The target is a lactamase from Chloroflexota, and the sequence used here may represent a single domain of the protein. Its binding site is a patch of β-strands and adjoining loops, with exposed backbone flanked by charged and aromatic side chains.

Target sequence: MEISWLGHSCFLIKGKEKTIITDPCHPDLGYRLGEPKADIVTVSHFHAGHSYIEGLANDPRLIKSPGEYEIGGTFVAGVASFHDDKKGEIRGKNTIYIIEIDDVTLCHLGDLGHPLDSHLIEEIGDIGILLLPVGEVSTISIDTAMEIVRQLEPPIVVPMHYKTKAFAGNLSPVDKFLDAMRIKELEAKPKLSVTSSSLPSSTQTIVLSHL

Starting binder, a 77-residue minibinder: MTKEEKEELRKLAKEILKDPSIKEITLAGITLEVSRDKKGIVFIPKDPEKMRKYFKEYREVLYDVLKPLLILIVPYN

Co-folded model of the target and the binder:
Amino acid sequence: MEISWLGHSCFLIKGKEKTIITDPCHPDLGYRLGEPKADIVTVSHFHAGHSYIEGLANDPRLIKSPGEYEIGGTFVAGVASFHDDKKGEIRGKNTIYIIEIDDVTLCHLGDLGHPLDSHLIEEIGDIGILLLPVGEVSTISIDTAMEIVRQLEPPIVVPMHYKTKAFAGNLSPVDKFLDAMRIKELEAKPKLSVTSSSLPSSTQTIVLSHL
Amino acid sequence: MTKEEKEELRKLAKEILKDPSIKEITLAGITLEVSRDKKGIVFIPKDPEKMRKYFKEYREVLYDVLKPLLILIVPYN
Repeated sequence: MEISWLGHSCFLIKGKEKTIITDPCHPDLGYRLGEPKADIVTVSHFHAGHSYIEGLANDPRLIKSPGEYEIGGTFVAGVASFHDDKKGEIRGKNTIYIIEIDDVTLCHLGDLGHPLDSHLIEEIGDIGILLLPVGEVSTISIDTAMEIVRQLEPPIVVPMHYKTKAFAGNLSPVDKFLDAMRIKELEAKPKLSVTSSSLPSSTQTIVLSHL
Repeated sequence: MTKEEKEELRKLAKEILKDPSIKEITLAGITLEVSRDKKGIVFIPKDPEKMRKYFKEYREVLYDVLKPLLILIVPYN
């Protein structure tokens, strides 16, 4: 399968038979989606930066809540979580999505606002690719993000939800996460192509350039 | 799952396609609501916990049989 970053928390995931878009972002955030087509759209929560379904060229199957979804050989699990560390009292609910496509499992944390406990770690399970919010502010801290990477031990980590030149709002830059991880001189890639057999044996961080 | 059980599932899938008045089915003792929209036929179990256990055991077989038809949604309550 192939993964492209459209900006913020929006990814275009192209499998053999299905295309998935995650958290489509409103153009007011500074990113240009380009009216992509998808078979499935996932929405972690209903904030303007994560739910701009109107920007898609077609009408995909919408997944917007916790549950298990089997769609033509593609599996999506939505796991309930919160956008804050106060059980949603401040920022509301957040759905973590576990997406299995082409024998590769991705985990999209959305705007997770709290650490993972042992129950959530078990629910997430073994994953190939972690889509991780590293922008702080309204999501987890860098220290919590690093702990999640240690807990899940994903072969691939892709940072998301961070400050870029295009982003209109206020977030930490990806460099803060990379420095904390002691990663130096990482060149952004335009896309990531992965098979289950091509997954690295130990965690690697991959930064994607937005389109 | 046995060969006979697979054939029964295939027969059930064909009946659901032919008869839009079918609003409920039973699968391995689990009642599923049937609804239809522009994107396909949607199944929603009345007992999500039993459906999660059943689906975990038979996922590949259910995909093989139901893939031509179906969207399966197992919501959390």

All structures and outcomes come from a computational model of the interface, and none is measured.

At the start, the binder's fourth strand lies along a target strand, with binder Leu72 and Val74 making backbone hydrogen bonds to target Glu70 and Glu68, respectively. The binder's third helix adds contacts through Phe55, Arg59 and Tyr63. Each design is made from the running best, initially the starting binder, and compared with it.

## Design 1: positions 73 and 76

Binder isoleucine 73, which rests against target Tyr69, changes to threonine, and tyrosine 76, which covers target Pro66 and Gly67, to phenylalanine. Predicted binding is reduced. The model finds no reliable placement for this binder, so its new contacts are unknown. The smaller, more polar threonine may cover the target's aromatic ring less well, though the hydroxyl lost at position 76 could also matter.

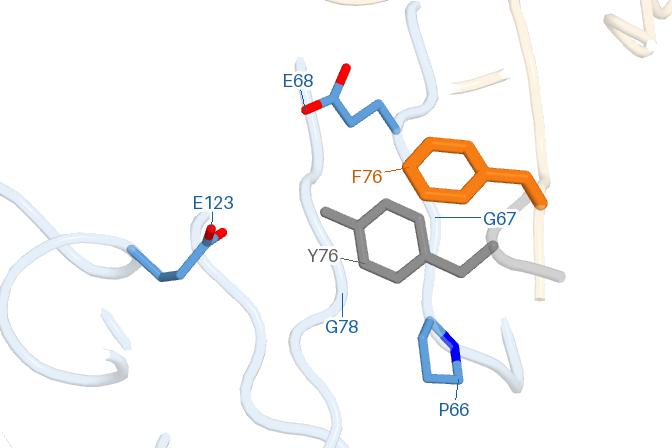
Binder tyrosine 76 to phenylalanine, with the old side chain in gray, the new one in orange and target residues, including Pro66, Gly67 and Glu68, in blue. In every panel, a dashed line is a polar contact in that particular model; the text follows the consensus of the predictions, so the two can differ.

## Design 2: positions 70 and 76

Tyrosine 76 to phenylalanine is now paired with leucine 70 to lysine. The leucine, on the binder's fourth strand, only grazes target Glu70 and Gly72. This design is expected to be a much weaker binder, and its bound arrangement is uncertain. A new charge may disturb the end of the strand pairing, but neither change is tested alone.

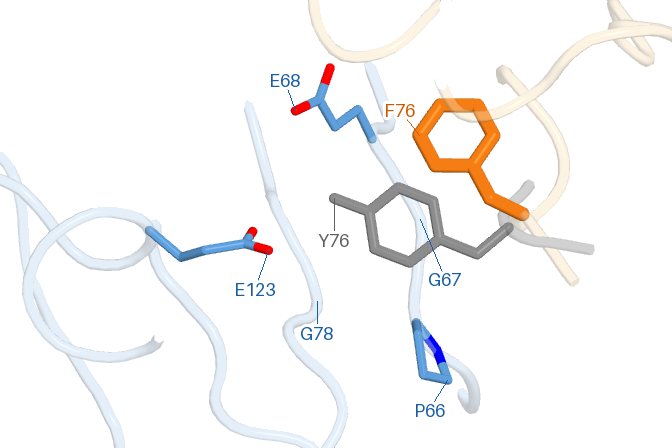
Binder tyrosine 76 to phenylalanine, near target Pro66, Gly67 and Glu68.

## Design 3: positions 37 and 42

The binder changes are aspartate 37 to glutamine and valine 42 to glutamate. The aspartate forms a salt bridge with target Arg61, which the valine just reaches. By the model, the design is far less likely to bind, and no dependable complex emerges. Neutral glutamine cannot keep the salt bridge, and glutamate is a poorer strand former than valine, so either could contribute.

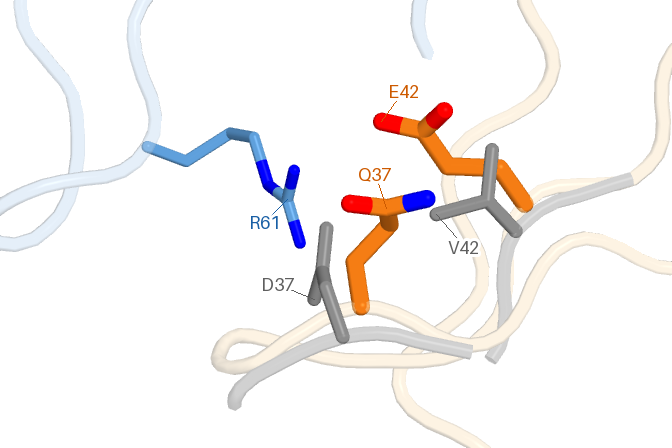
Binder valine 42 to glutamate and aspartate 37 to glutamine, overlaid on the earlier pose beside target Arg61.

## Design 4: positions 37 and 39

Binder aspartate 37, the partner of target Arg61, changes to glutamate. So does lysine 39, which lies against target Asp59, Pro60 and Arg61 and forms a salt bridge with Asp59. Predicted affinity is much lower, with no trustworthy binding geometry. In the starting arrangement, a glutamate at 39 would face the target aspartate, plausibly turning attraction into repulsion.

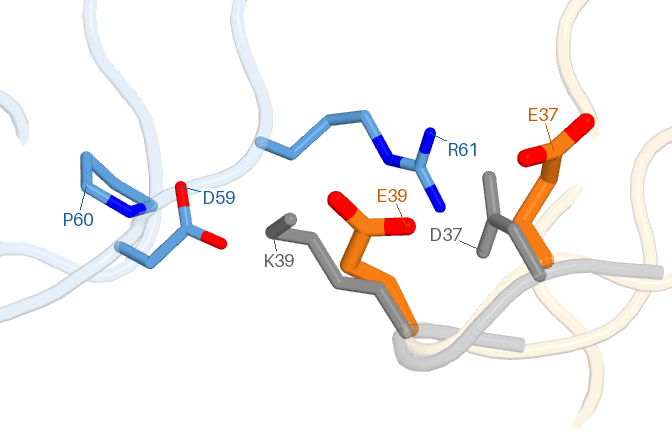
Binder lysine 39 to glutamate and aspartate 37 to glutamate, overlaid on the earlier pose with target Asp59, Pro60 and Arg61.

## Design 5: positions 70 and 76

Binder leucine 70, in light contact with target Glu70 and Gly72, changes to glutamate, again alongside tyrosine 76 to phenylalanine. The pair is expected to hurt greatly, and the model cannot settle on a complex. Both charges have now fared badly at position 70, which may indicate a preference for a nonpolar residue. However, both designs also carry Phe76, which could share the blame.

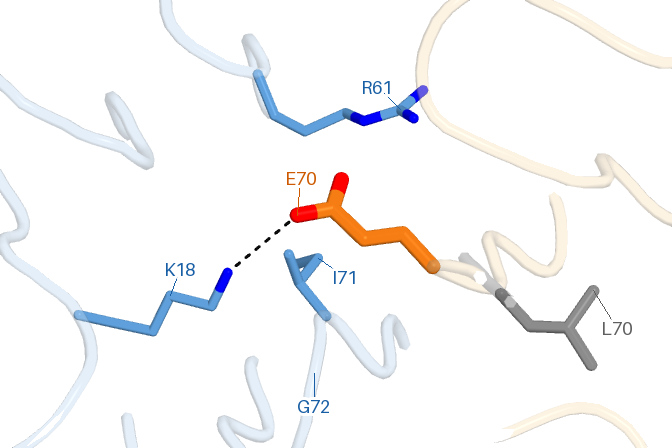
Binder leucine 70 to glutamate, with target Lys18, Arg61, Ile71 and Gly72.

## Design 6: positions 42 and 52

This design changes binder valine 42 to alanine and arginine 52 to asparagine. Both are peripheral, the valine brushing target Arg61 and the arginine target Glu68 and Glu123. Predicted binding is sharply reduced, and the binder's position is unresolved. Such faint contacts do not explain the loss. The binder's own fold may suffer, since alanine is less suited to a strand and asparagine to a helix.

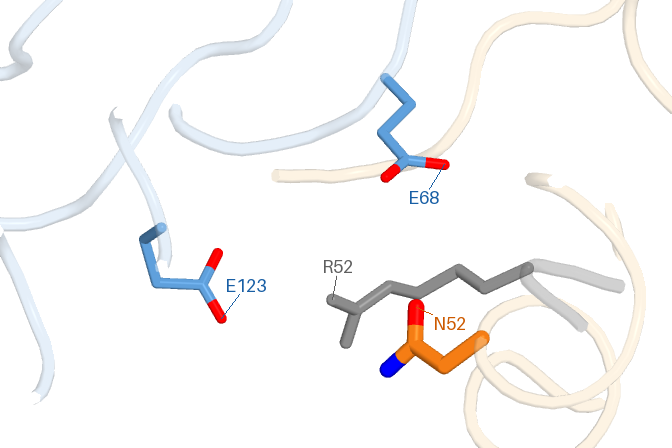
Binder arginine 52 to asparagine, overlaid on the earlier pose near target Glu68 and Glu123.

## Design 7: positions 39 and 74

Binder lysine 39, paired with target Asp59, changes to asparagine, and valine 74, whose backbone bonds to target Glu68, to phenylalanine. The model makes this design much less likely to bind and offers no reliable contacts. A bulky ring may crowd the paired strands, and removing the lysine's charge may add to the cost in this arrangement.

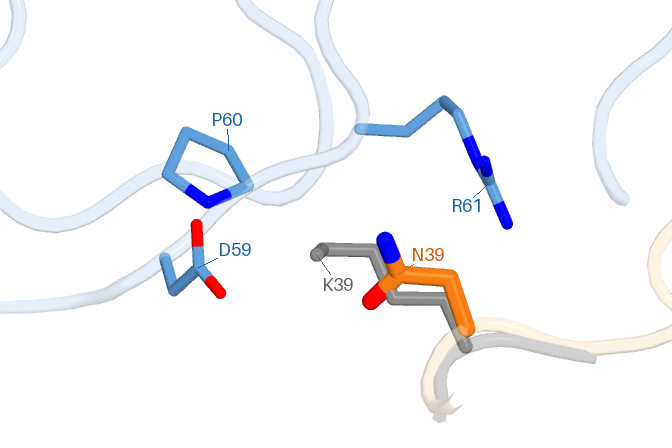
Binder lysine 39 to asparagine, overlaid on the earlier pose with target Asp59, Pro60 and Arg61.

## Design 8: positions 52 and 67

Binder arginine 52, at the fringe of target Glu68 and Glu123, changes to tyrosine, and lysine 67, which forms a salt bridge with target Glu17, to valine. Predicted affinity is far lower, and no convincing complex results. Losing two positive charges near acidic residues may be responsible, or the branched valine may fit the binder's loop poorly.

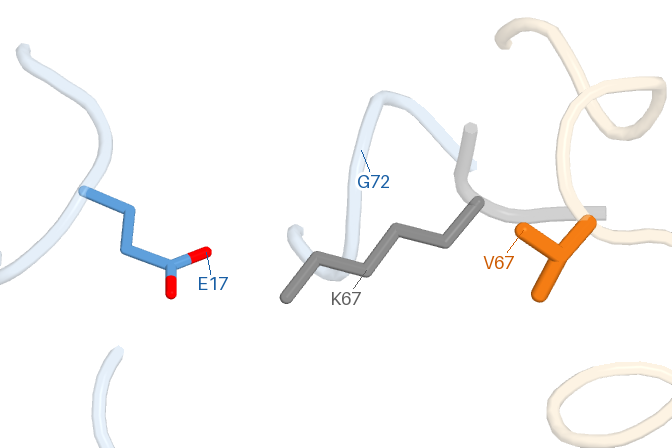
Binder lysine 67 to valine, overlaid on the earlier pose near target Glu17 and Gly72.

## Design 9: positions 69 and 75

Binder leucine 69, a loop residue without a lasting target contact, changes to glutamine. Proline 75, which skims target Pro66 and Gly67 from the fourth strand, changes to asparagine. Predicted binding is greatly improved, and this design becomes the running best.

Binder Asn75 hydrogen bonds to target Ser65, while Gln69 still has no steady partner. Elsewhere, binder Phe55 gains contact with target Glu68 and Tyr69, and binder Lys39 leaves target Asp59 and Pro60. Proline restricts the backbone and lacks an amide hydrogen, so replacing it may let the strand sit better while adding a polar contact. A contribution from position 69 cannot be excluded.

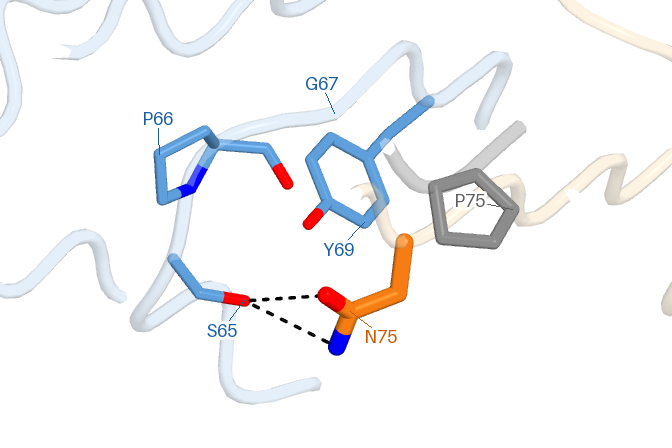
Binder proline 75 to asparagine, with target Ser65, Pro66, Gly67 and Tyr69.

## Design 10: positions 32 and 37

On the binder's second strand, leucine 32 changes to phenylalanine and aspartate 37 to glutamate. The leucine has no consistent target contact, and the aspartate pairs with target Arg61. The result is expected to be a stronger binder, and both changes are carried forward.

Binder Glu37 keeps the salt bridge, and Phe32 stays off the interface. The longer acid may reach the arginine more comfortably, or the ring may improve the binder's internal packing. Glu37 also appears in design 4, suggesting that the loss there arises from its companion change or the earlier background.

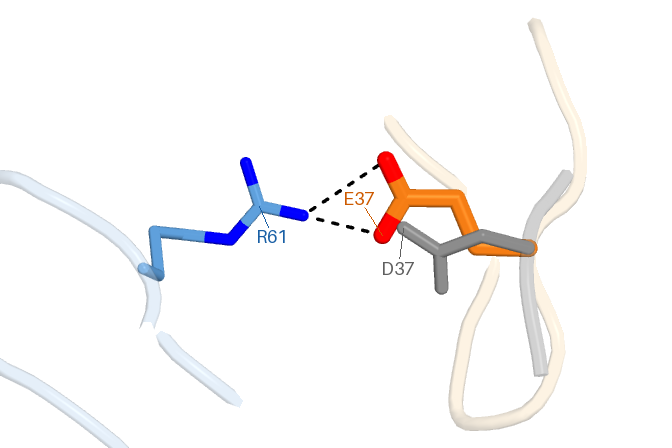
Binder aspartate 37 to glutamate, beside target Arg61.

## Design 11: positions 39 and 67

Two binder loop residues change, lysine 39 to glutamate and lysine 67 to glycine. In the running best, the first only brushes target Asp39 and the second has no persistent target contact. Predicted affinity is higher, making this the running best.

Neither new residue holds a target contact, though binder Phe55 now also lies against target Glu70, so the benefit is probably indirect. Unlike in design 4, position 39 has no salt bridge with target Asp59 to lose, which may explain why glutamate is now tolerated.

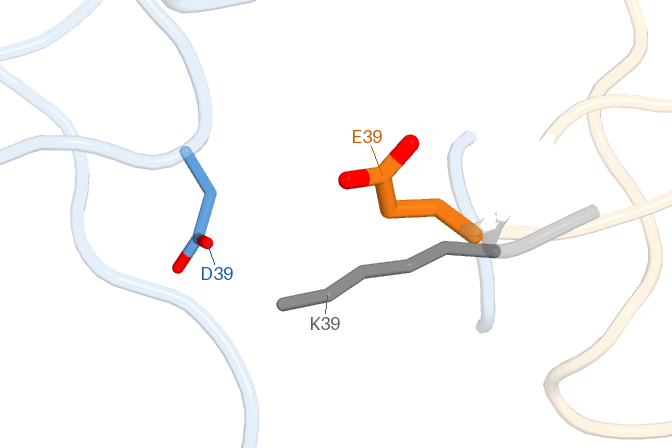
Binder lysine 39 to glutamate, near target Asp39.

## Design 12: positions 59 and 72

The binder changes are arginine 59 to tyrosine and leucine 72 to phenylalanine. The arginine lies across target Glu70 and Phe75 and forms a salt bridge with that glutamate, to which the leucine bonds through the backbone. Together the changes are expected to hurt substantially, and they are not kept.

Binder Phe72 retains the backbone bond, but Tyr59 touches only target Glu70. Losing both the charge pair and the contact with target Phe75 is a likely cause, although added bulk at 72 may contribute.

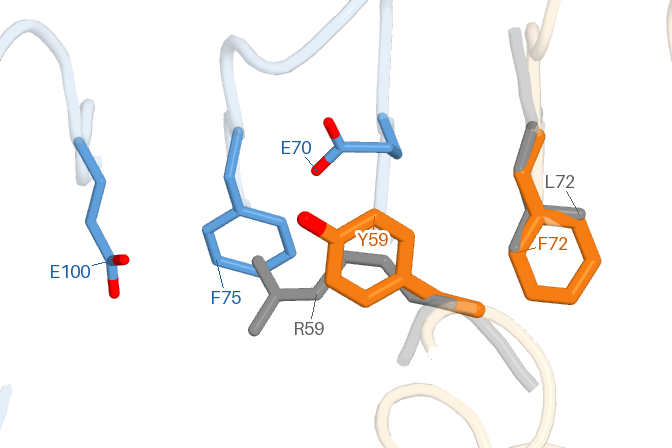
Binder arginine 59 to tyrosine and leucine 72 to phenylalanine, with target Glu70, Phe75 and Glu100.

## Design 13: positions 55 and 59

In the binder's third helix, phenylalanine 55 changes to proline and arginine 59 to histidine. The phenylalanine contacts target Glu68, Tyr69, Glu70 and Phe75, sharing the last two with the arginine. By the model, this design is far less likely to bind.

Binder Pro55 scarcely reaches target Glu68, and His59 touches target Glu68, Glu70 and Phe75 without a salt bridge. Binder Tyr76 loses its hydrogen bond to target Glu68. New contacts, including a salt bridge from binder Lys56 to target Glu100, apparently cannot make up for the missing ring and charge pair. Proline may also distort the helix.

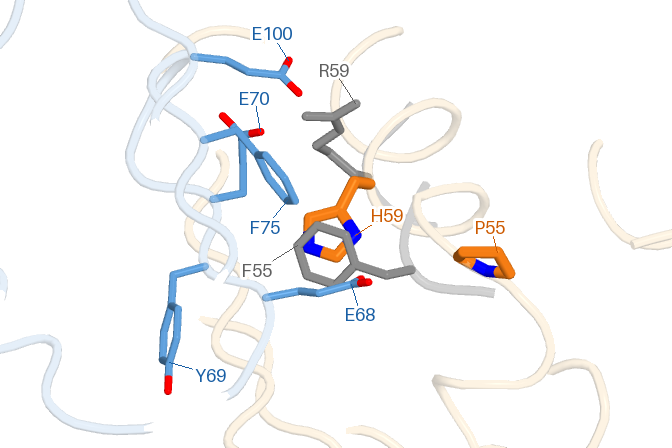
Binder arginine 59 to histidine and phenylalanine 55 to proline, with target Glu68, Tyr69, Glu70, Phe75 and Glu100.

## Design 14: positions 55 and 72

Binder phenylalanine 55, seated on target Glu68, Tyr69, Glu70 and Phe75, changes to tyrosine. Leucine 72, backbone partner of target Glu70, changes to arginine. Predicted binding is strongly reduced, and the model cannot place the binder with confidence. The added hydroxyl may be awkward to accommodate, or the long, charged arginine may unsettle the strand.

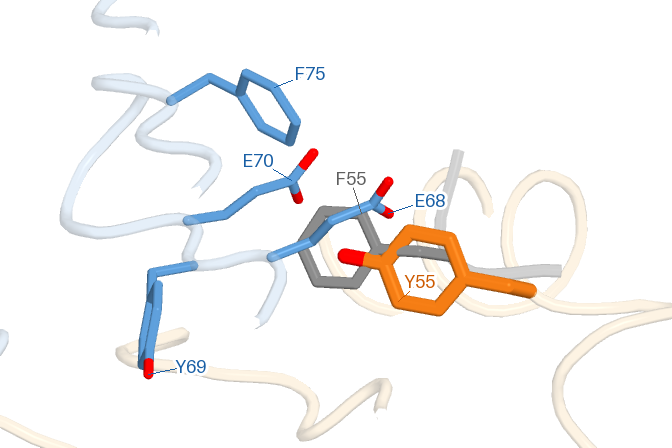
Binder phenylalanine 55 to tyrosine, with target Glu68, Tyr69, Glu70 and Phe75.

## Design 15: positions 55 and 76

Phenylalanine 55 to tyrosine is here combined with tyrosine 76 to leucine. Binder Tyr76 covers target Pro66, Gly67 and Glu68, with a backbone bond to Pro66 and a hydrogen bond to Glu68. The design is expected to be a much weaker binder.

Binder Leu76 keeps its contacts with target Pro66 and Gly67 but loses those with Glu68. Binder Tyr55 hydrogen bonds to the backbone of target Glu70, yet its packing shrinks to target Glu68 and Phe75. The new bond seems not to repay the lost contacts, though the two changes cannot be separated.

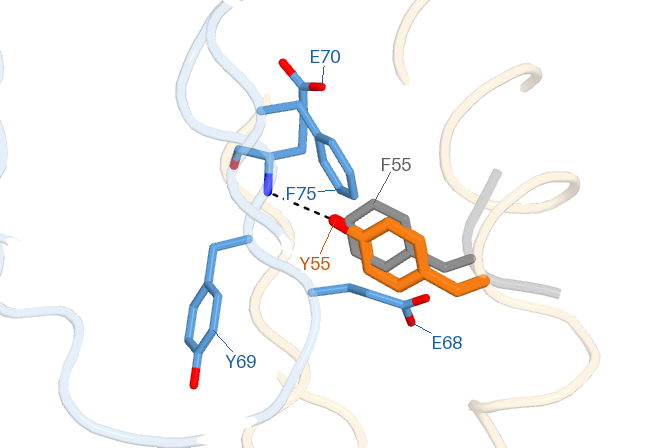
Binder phenylalanine 55 to tyrosine, shown against target Glu68, Tyr69, Glu70 and Phe75.

## The final design

Design 11 is the best overall, with predicted binding far better than at the start. It carries leucine 32 to phenylalanine, aspartate 37 to glutamate, lysine 39 to glutamate, lysine 67 to glycine, leucine 69 to glutamine and proline 75 to asparagine.

Final sequence: MTKEEKEELRKLAKEILKDPSIKEITLAGITFEVSREKEGIVFIPKDPEKMRKYFKEYREVLYDVLGPQLILIVNYN

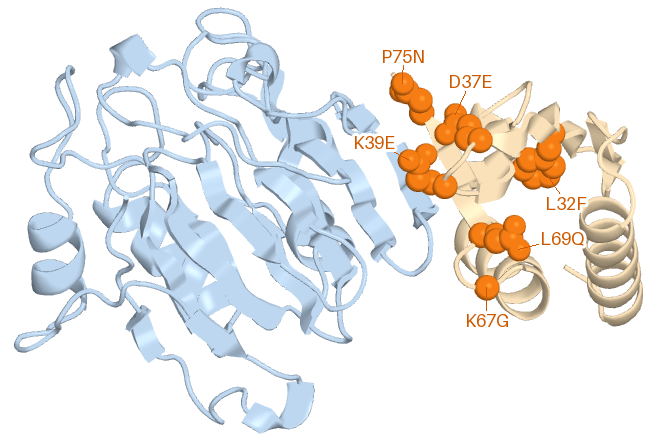
The final complex, with the target in pale blue, the binder in pale orange and side chains that differ from the start as orange spheres.

The predictions favor a binder strand that pairs with the target backbone, joining binder positions 70, 72, 74 and 76 to target Gly72, Glu70, Glu68 and Pro66, respectively. Along it, they favor aliphatic side chains at 70 and 72 to 74, asparagine at 75 to reach target Ser65, and tyrosine at 76 to pack against and hydrogen bond to target Glu68. From the helix, they favor phenylalanine at 55 over target Glu68 to Glu70 and Phe75, and arginine at 59 to pair with target Glu70. An acidic residue at binder position 37 complements target Arg61.

The predictions argue against proline at binder positions 55 or 75, charge at 70 or 72, aromatic bulk at 72 or 74, a hydroxyl on the ring at 55, and replacement of Arg59 or Tyr76. Because every design alters two residues at once, each of these single-position preferences remains an inference.